Tuning an antibody against a Clostridium metal-binding domain

The target is a possible metal-binding domain from Clostridium, related to a domain of site-specific recombinases. The antibody's site is a set of strands and loops mixing hydrophobic and charged side chains. Every structure and binding effect described here comes from computation, with nothing measured.

Target sequence: MKHLFSKKIVCMNCGKFFNFKNDNGIYIYICSGYKNYGSKFCPRNVVHEKDLISLVKLHMSKHLNKSHKKQILYEDLERFIKENIVKIEVDKDNIEILYSDCTRSFWNKKDLIL

Starting antibody: VH: EVQLQESGAELMKPGASVKISCKATGYTYNRDLIEWIKQRPGHSLEWIGEILPALGTAYYNEKVKGKVTFTADASSNTAYMQLSSLTSEDSAVYYCARNAMRLIYWGQGTTLTVSS VL: DIELTQSPATLSVTPGDSVSLSCRASQSIGTALHWYQQKSHESPRLLIKYRSYRLSGIPSRFSGSGSGTDFTLSINSVETEDFGVYFCQQGFNQPFTFGGGTKLDIK

Structure prediction before any mutation:
Amino acid sequence: MKHLFSKKIVCMNCGKFFNFKNDNGIYIYICSGYKNYGSKFCPRNVVHEKDLISLVKLHMSKHLNKSHKKQILYEDLERFIKENIVKIEVDKDNIEILYSDCTRSFWNKKDLIL
Amino acid sequence: EVQLQESGAELMKPGASVKISCKATGYTYNRDLIEWIKQRPGHSLEWIGEILPALGTAYYNEKVKGKVTFTADASSNTAYMQLSSLTSEDSAVYYCARNAMRLIYWGQGTTLTVSS
Amino acid sequence: DIELTQSPATLSVTPGDSVSLSCRASQSIGTALHWYQQKSHESPRLLIKYRSYRLSGIPSRFSGSGSGTDFTLSINSVETEDFGVYFCQQGFNQPFTFGGGTKLDIK
Repeated sequence: MKHLFSKKIVCMNCGKFFNFKNDNGIYIYICSGYKNYGSKFCPRNVVHEKDLISLVKLHMSKHLNKSHKKQILYEDLERFIKENIVKIEVDKDNIEILYSDCTRSFWNKKDLIL
Repeated sequence: EVQLQESGAELMKPGASVKISCKATGYTYNRDLIEWIKQRPGHSLEWIGEILPALGTAYYNEKVKGKVTFTADASSNTAYMQLSSLTSEDSAVYYCARNAMRLIYWGQGTTLTVSS
Repeated sequence: DIELTQSPATLSVTPGDSVSLSCRASQSIGTALHWYQQKSHESPRLLIKYRSYRLSGIPSRFSGSGSGTDFTLSINSVETEDFGVYFCQQGFNQPFTFGGGTKLDIK
């Protein structure tokens, strides 16, 4: 599995990058401030890769104003993420994605239906 | 420490154009947004839009299309807002704000007065 | 555009009172609501982001609550330095609109 969001995810608390982890077959990203320095430095902030993929796909469908929500090829998704995502900021509850066209989206983790 | 310094107050005539600057000091990162906010006397804050200085891309409030243009010079950490065809309705304090999403830093405001 | 309605428009209180300021969104915005304080002749100051995250240096008497469409800024035991205008802003969708403000006055 490629790390789709490598070097894209920043912690809202400490400002450090999130690192990829395969958590028993579940692909997640974890705040490196927590991973390297523990919970006294930064809470264990985690985001699931599939949740980020779903948010990006939702943004692609709304922003591109496509007439149908057809399957998005993995290679097209990877290219879109690399070329169009400036940064993703995450804390305990919140996800915010900034795109290169200066559009952005916000989500609360509890509102995700995935 | 991040600081935002806006250009000085402007007194302009109707029909003119003005360019307000917002210089960021104390950081070298340019992946943050610079937001622009208008406040007319006795009114609430009005979000005008934002620019991503690293790429020069911007998002405008639809209500200001044709009035406002954002530019940025990433090498000098300076963002600009140009207002065209000035009217008395453009008289306001204009704030820039750096949005790092963790923290938001505000400039001191630029007072624009448009009168004949 | 998402409209934010703040109430009351003005709230007159004596120092030591506890108050609640309301902000209502025209559609659900999750927890993407920010609260600002603006004192006369000053730039706005961010107090609370994302409904309930109080920024460093903001007194603990300030707190935020709510979700969806209804949000509240609470000030327990108002102090003289707290008088000014309070704005909410939604961070859910561009344009990131502000409420009309609540003026907190001394009675």

Numbering runs sequentially along each chain. Antibody residues are marked VH or VL, and unmarked residues belong to the target. Each trial modifies the current lead, initially the starting antibody, and is compared with it.

The first trial combines VH E50I and VL I29V. VH E50, in CDR-H2, forms a salt bridge with R104, while VL I29 grazes F106. The pair is predicted to be deleterious. The valine still grazes F106, but the new isoleucine rests against C102, and losing the salt bridge is the likely cost.

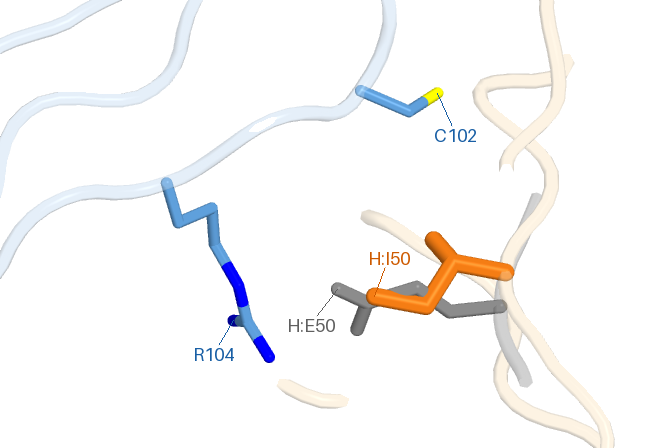
VH E50I beside C102 and R104, with the old side chain gray, the new one orange and target residues blue. Here and below, any dashes link polar atoms that lie close in one sampled model; the text follows the consensus of the predictions, so the two can differ.

Next come VH R31K, in CDR-H1, and VL Y53K, in CDR-L2. The arginine lies against V86, and the tyrosine hydrogen-bonds to D93. These changes are predicted to improve binding, and both enter the lead. VH K31 keeps V86 and adds a backbone hydrogen bond to K87, while VL K53 forms salt bridges with D91 and D93. A positive charge plausibly suits that acidic loop, though neither change is tested alone.

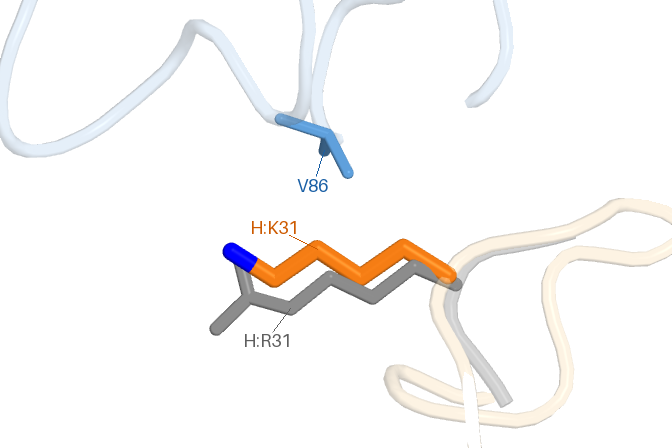
VH R31K beside V86.

Trial 3 pairs VH A54S, at a position with no stable contact, with VH M101L, where the CDR-H3 methionine touches G15. The predicted effect is neutral, so the lead stays. The serine also finds no partner, and the leucine meets V10 and E89, apparently an even trade.

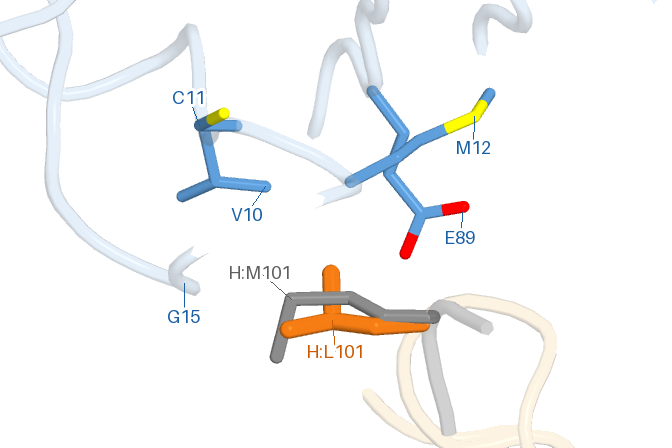
VH M101L with V10, M12, G15 and E89.

Trial 4 makes VL I29Y and VL Y50R. The isoleucine only brushes F106, whereas the CDR-L2 tyrosine sits against M12, N94, E96 and F106 and hydrogen-bonds to E96. Binding is predicted to be impaired. VL Y29 makes only glancing contacts. The arginine holds M12 and gains a salt bridge with D91, which probably cannot replace the ring's broad coverage.

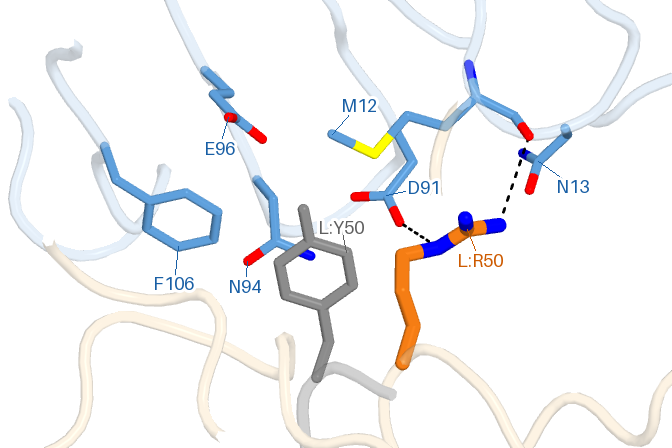
VL Y50R among M12, D91, N94, E96 and F106.

VH L33F and VL F92Y follow. The leucine nestles against L98 and R104, and the CDR-L3 phenylalanine against F106. Here the predicted effect is negative. VL Y92 keeps F106, but VH F33 exchanges R104 for C102, and VL Q94 also loses R104. The bulkier ring at VH 33 may crowd that arginine's surroundings.

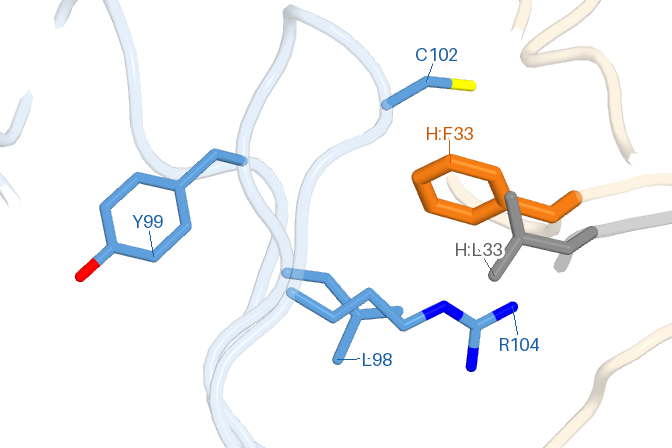
VH L33F near L98, C102 and R104.

In trial 6, VH Y59N replaces a tyrosine touching C102, and VL K53R replaces the lysine paired with D91 and D93. The combination is predicted to be damaging. The asparagine hydrogen-bonds to the C102 backbone, and the arginine keeps D91 but swaps D93 for N13. VL Q94 loses its backbone bonds to C102 and R104, which may outweigh the new contacts.

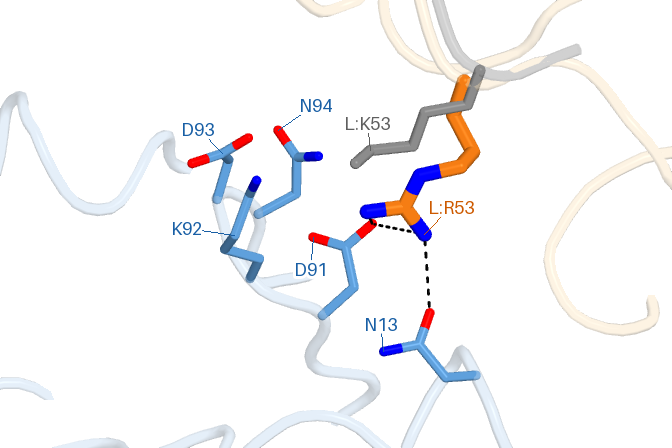
VL K53R with N13, D91 and D93.

Trial 7 joins VH L33F with VH L52K. The former leucine touches L98 and R104, the latter V86 and L98. This is predicted to be severely deleterious. The complex cannot be modelled with confidence, so there are no new contacts to read. A charge beside hydrophobic V86 and L98 is a plausible cause, since VH L33F costs less with its earlier partner.

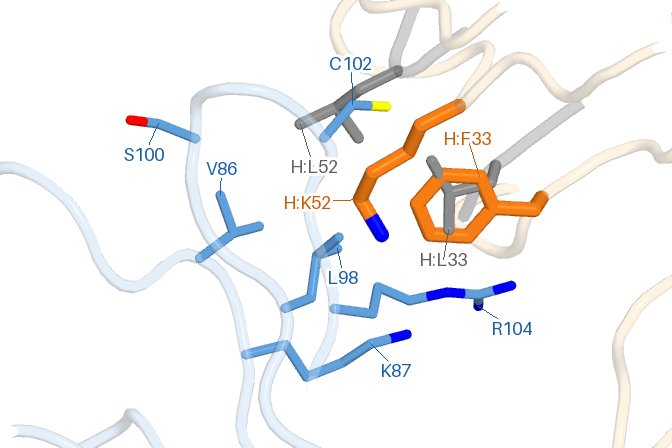
VH L33F and VH L52K around V86, L98 and R104.

VH K31G and VL Y50D then replace the lysine against V86 and the tyrosine spanning M12, N94, E96 and F106. They are predicted to impair binding. The glycine retains the backbone bond to K87 but loses V86. The aspartate gives up the ring's contacts and sits near D91, where like charges probably repel.

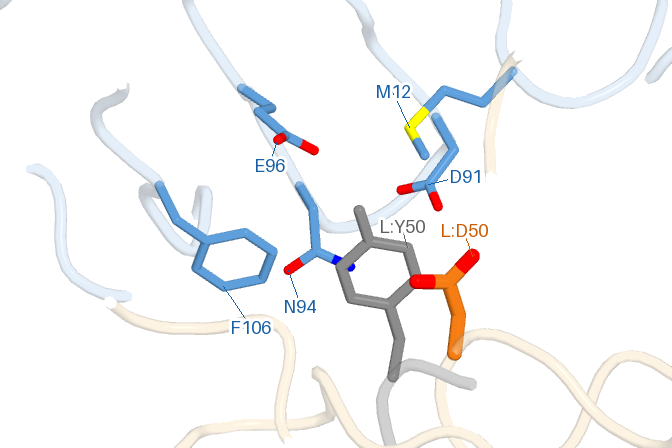
VL Y50D with M12, D91, E96 and F106.

Trial 9 combines VH D32L with VH L52K. The aspartate forms a salt bridge with K87, though it also lies near acidic E89, and the leucine covers V86 and L98. The predicted effect is strongly negative. VH L32 finds no lasting partner, VH K52 merely skims V86 and C102, and VH K31 loses its contacts. Both large losses so far share VH L52K, which suggests that this position needs a hydrophobic side chain.

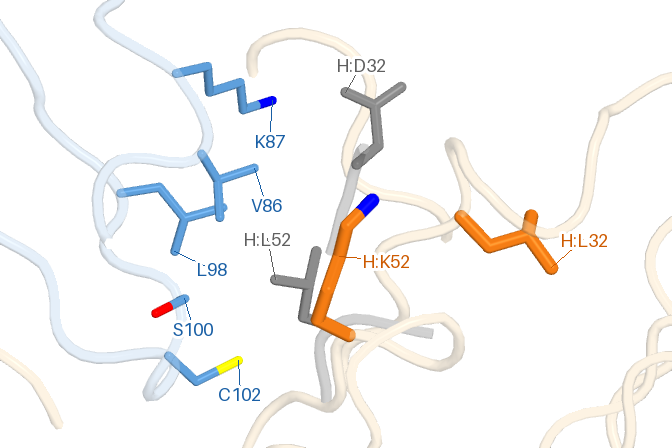
VH L52K and VH D32L near V86, K87 and L98.

VL G30S, in CDR-L1, and VL L55V, in CDR-L2, alter residues with no stable hold on the target. Together they are predicted to be beneficial, and both join the lead. The serine hydrogen-bonds to D111, while the valine stays out of contact. That bond is the visible gain, but the two changes are not separated.

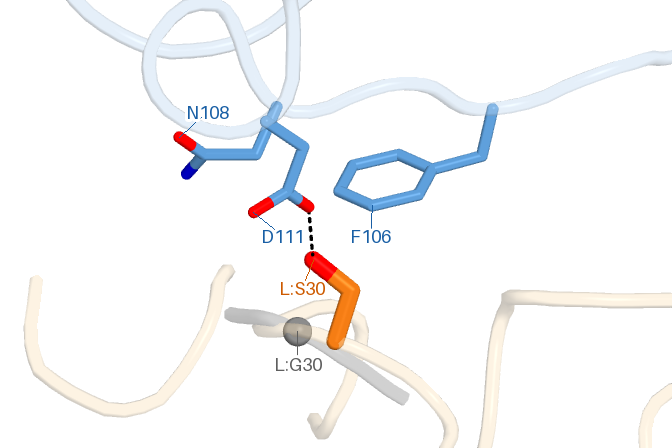
VL G30S near F106, N108 and D111.

Trial 11 makes VL S30A, at the serine bonded to D111, and VL F92M, at the ring touching F106. Both are predicted to be tolerated, with no gain, and the lead is unchanged. Methionine keeps the F106 contact, while alanine only brushes F106, N108 and D111. The serine's hydrogen bond therefore seems dispensable and may not explain the preceding gain.

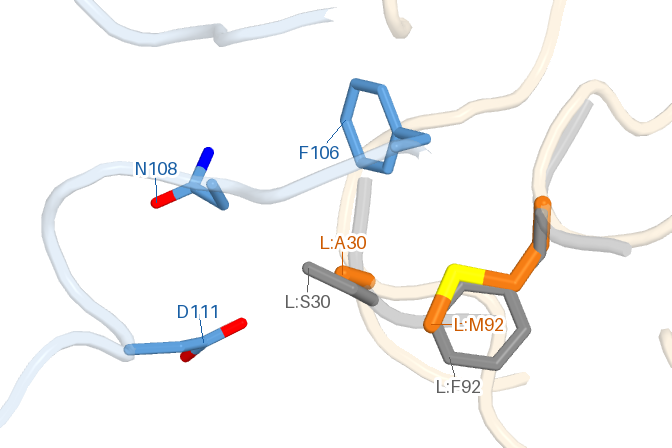
VL S30A and VL F92M with F106, N108 and D111.

Next, VH D32Q replaces the partner of K87, and VL Y50Q the tyrosine bonded to E96. The result is predicted to be deleterious. VH Q32 scarcely reaches K87, and VL Q50 keeps only F106. Arginine, aspartate and glutamine at VL 50 all accompany setbacks, pointing to the ring's value, although each comes with another change.

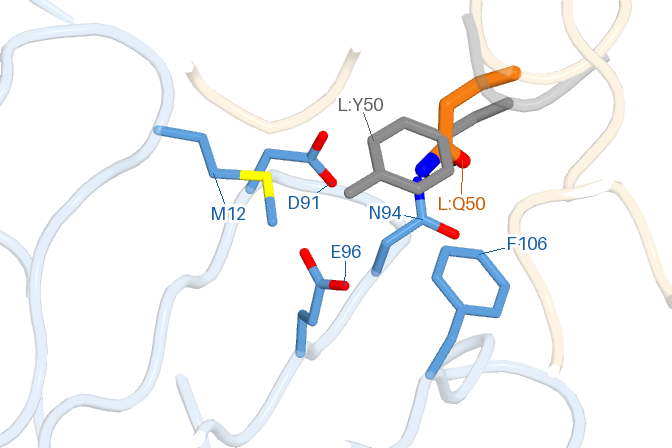
VL Y50Q among M12, N94, E96 and F106.

Trial 13 brings VH E35W and VL Q94S. The glutamate forms a salt bridge with R104, and the CDR-L3 glutamine lies along T103 and R104, hydrogen-bonding to the backbone of C102 and R104. Binding is predicted to be impaired. Tryptophan only grazes R104, and serine appears too short to reach the strand. Both changes probably loosen the hold on the same arginine.

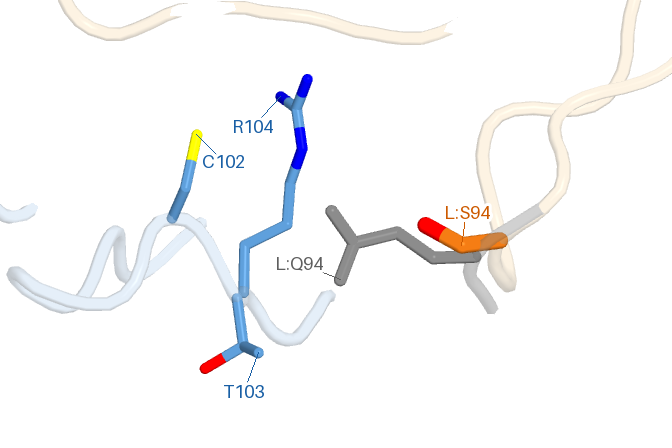
VL Q94S beside C102, T103 and R104.

VH K31S and VH D32G shorten neighbouring residues: the lysine touching V86 and bonded to K87 through its backbone, and the aspartate paired with K87. The pair is predicted to be neutral and is not carried forward. Serine preserves the backbone bond, while glycine makes only faint contact with K87. That salt bridge looks optional, so its loss alone is unlikely to explain the earlier setbacks involving VH 32.

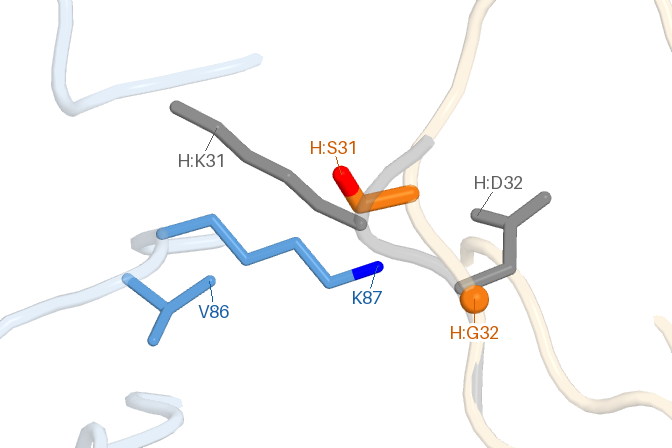
VH K31S and VH D32G with V86 and K87.

Trial 15 makes VL T31F and VL A32L in CDR-L1. The threonine hydrogen-bonds to N94 and N108, and the alanine rests against F106. The changes are predicted to be highly damaging. Phenylalanine touches W107 and N108 without those bonds, and leucine still meets F106. Contacts also shift across VH, suggesting that the added bulk pushes the antibody out of position.

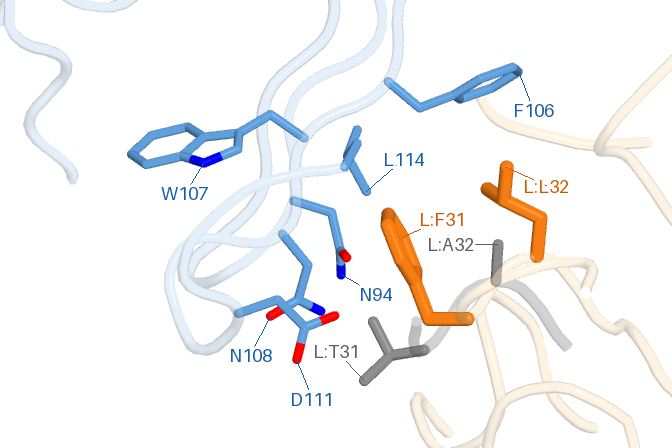
VL T31F and VL A32L near N94, F106, W107 and N108.

VH T57A is then paired with VL F92Y. The threonine touches S100 and D101 and hydrogen-bonds to the S100 backbone, while the phenylalanine meets F106. The predicted effect is neutral, and the lead stands. Alanine keeps only D101, so the bond to S100 seems to matter little. Tyrosine keeps F106, and its tolerance here points to VH L33F as the likelier problem in trial 5.

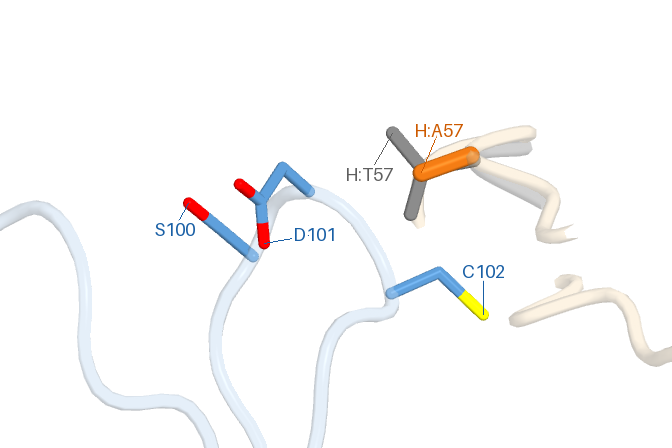
VH T57A beside S100, D101 and C102.

Trial 17 combines VL S30Y, at the serine bonded to D111, with VL Q94R, at the glutamine holding the strand from C102 to R104. This is predicted to impair binding sharply. Tyrosine leans on D111 without a hydrogen bond. Arginine keeps C102 and T103 but brings a positive charge close to R104. Repulsion is a likely contributor, though the bulk at VL 30 may also matter.

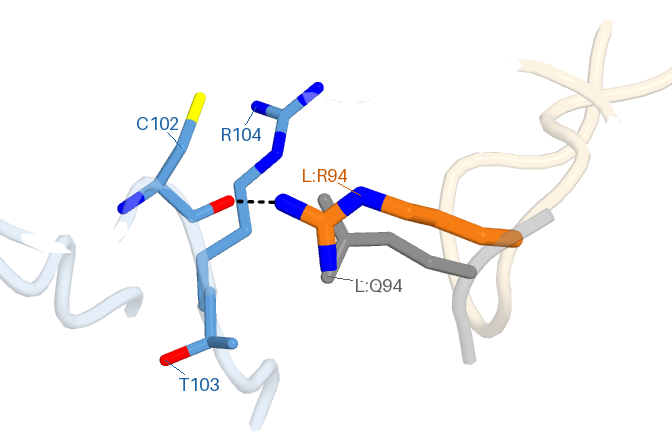
VL Q94R with C102, T103 and R104.

The best design overall is the lead from trial 10, carrying VH R31K and VL G30S, Y53K and L55V. It is predicted to bind better than the starting antibody, and its interface is modelled with confidence.

Final antibody: VH: EVQLQESGAELMKPGASVKISCKATGYTYNKDLIEWIKQRPGHSLEWIGEILPALGTAYYNEKVKGKVTFTADASSNTAYMQLSSLTSEDSAVYYCARNAMRLIYWGQGTTLTVSS VL: DIELTQSPATLSVTPGDSVSLSCRASQSISTALHWYQQKSHESPRLLIKYRSKRVSGIPSRFSGSGSGTDFTLSINSVETEDFGVYFCQQGFNQPFTFGGGTKLDIK

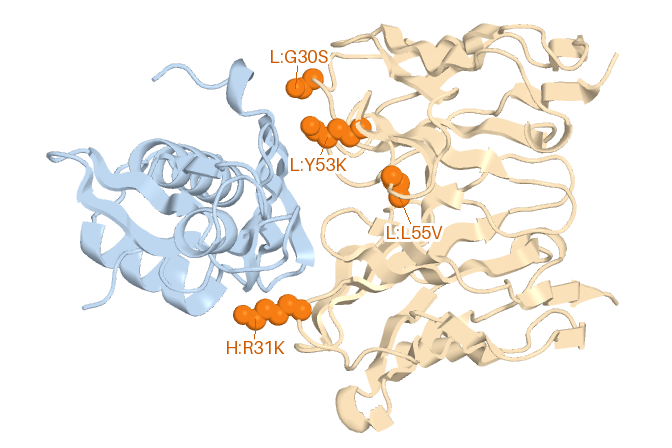
The final complex, with the target pale blue, the antibody pale orange and the side chains that differ from the start as orange spheres.

Because every trial pairs two changes, preferences at single positions remain inferences. Around R104, the predictions favor glutamates at VH 35 and VH 50, with glutamine at VL 94 to bond to the strand's backbone. They favor leucines at VH 33 and VH 52 for the hydrophobic surface around L98, tyrosine at VL 50 across M12, E96 and F106, and lysine at VL 53 by the acidic loop. Small side chains suit VL 30 to 32, including a threonine that can bond to N94 and N108. VH 31, 32, 57 and 101 and VL 92 allow some variation. The predictions disfavor extra bulk in CDR-L1, a lysine against V86 and L98, an acid near D91, and an arginine at VL 94 facing R104.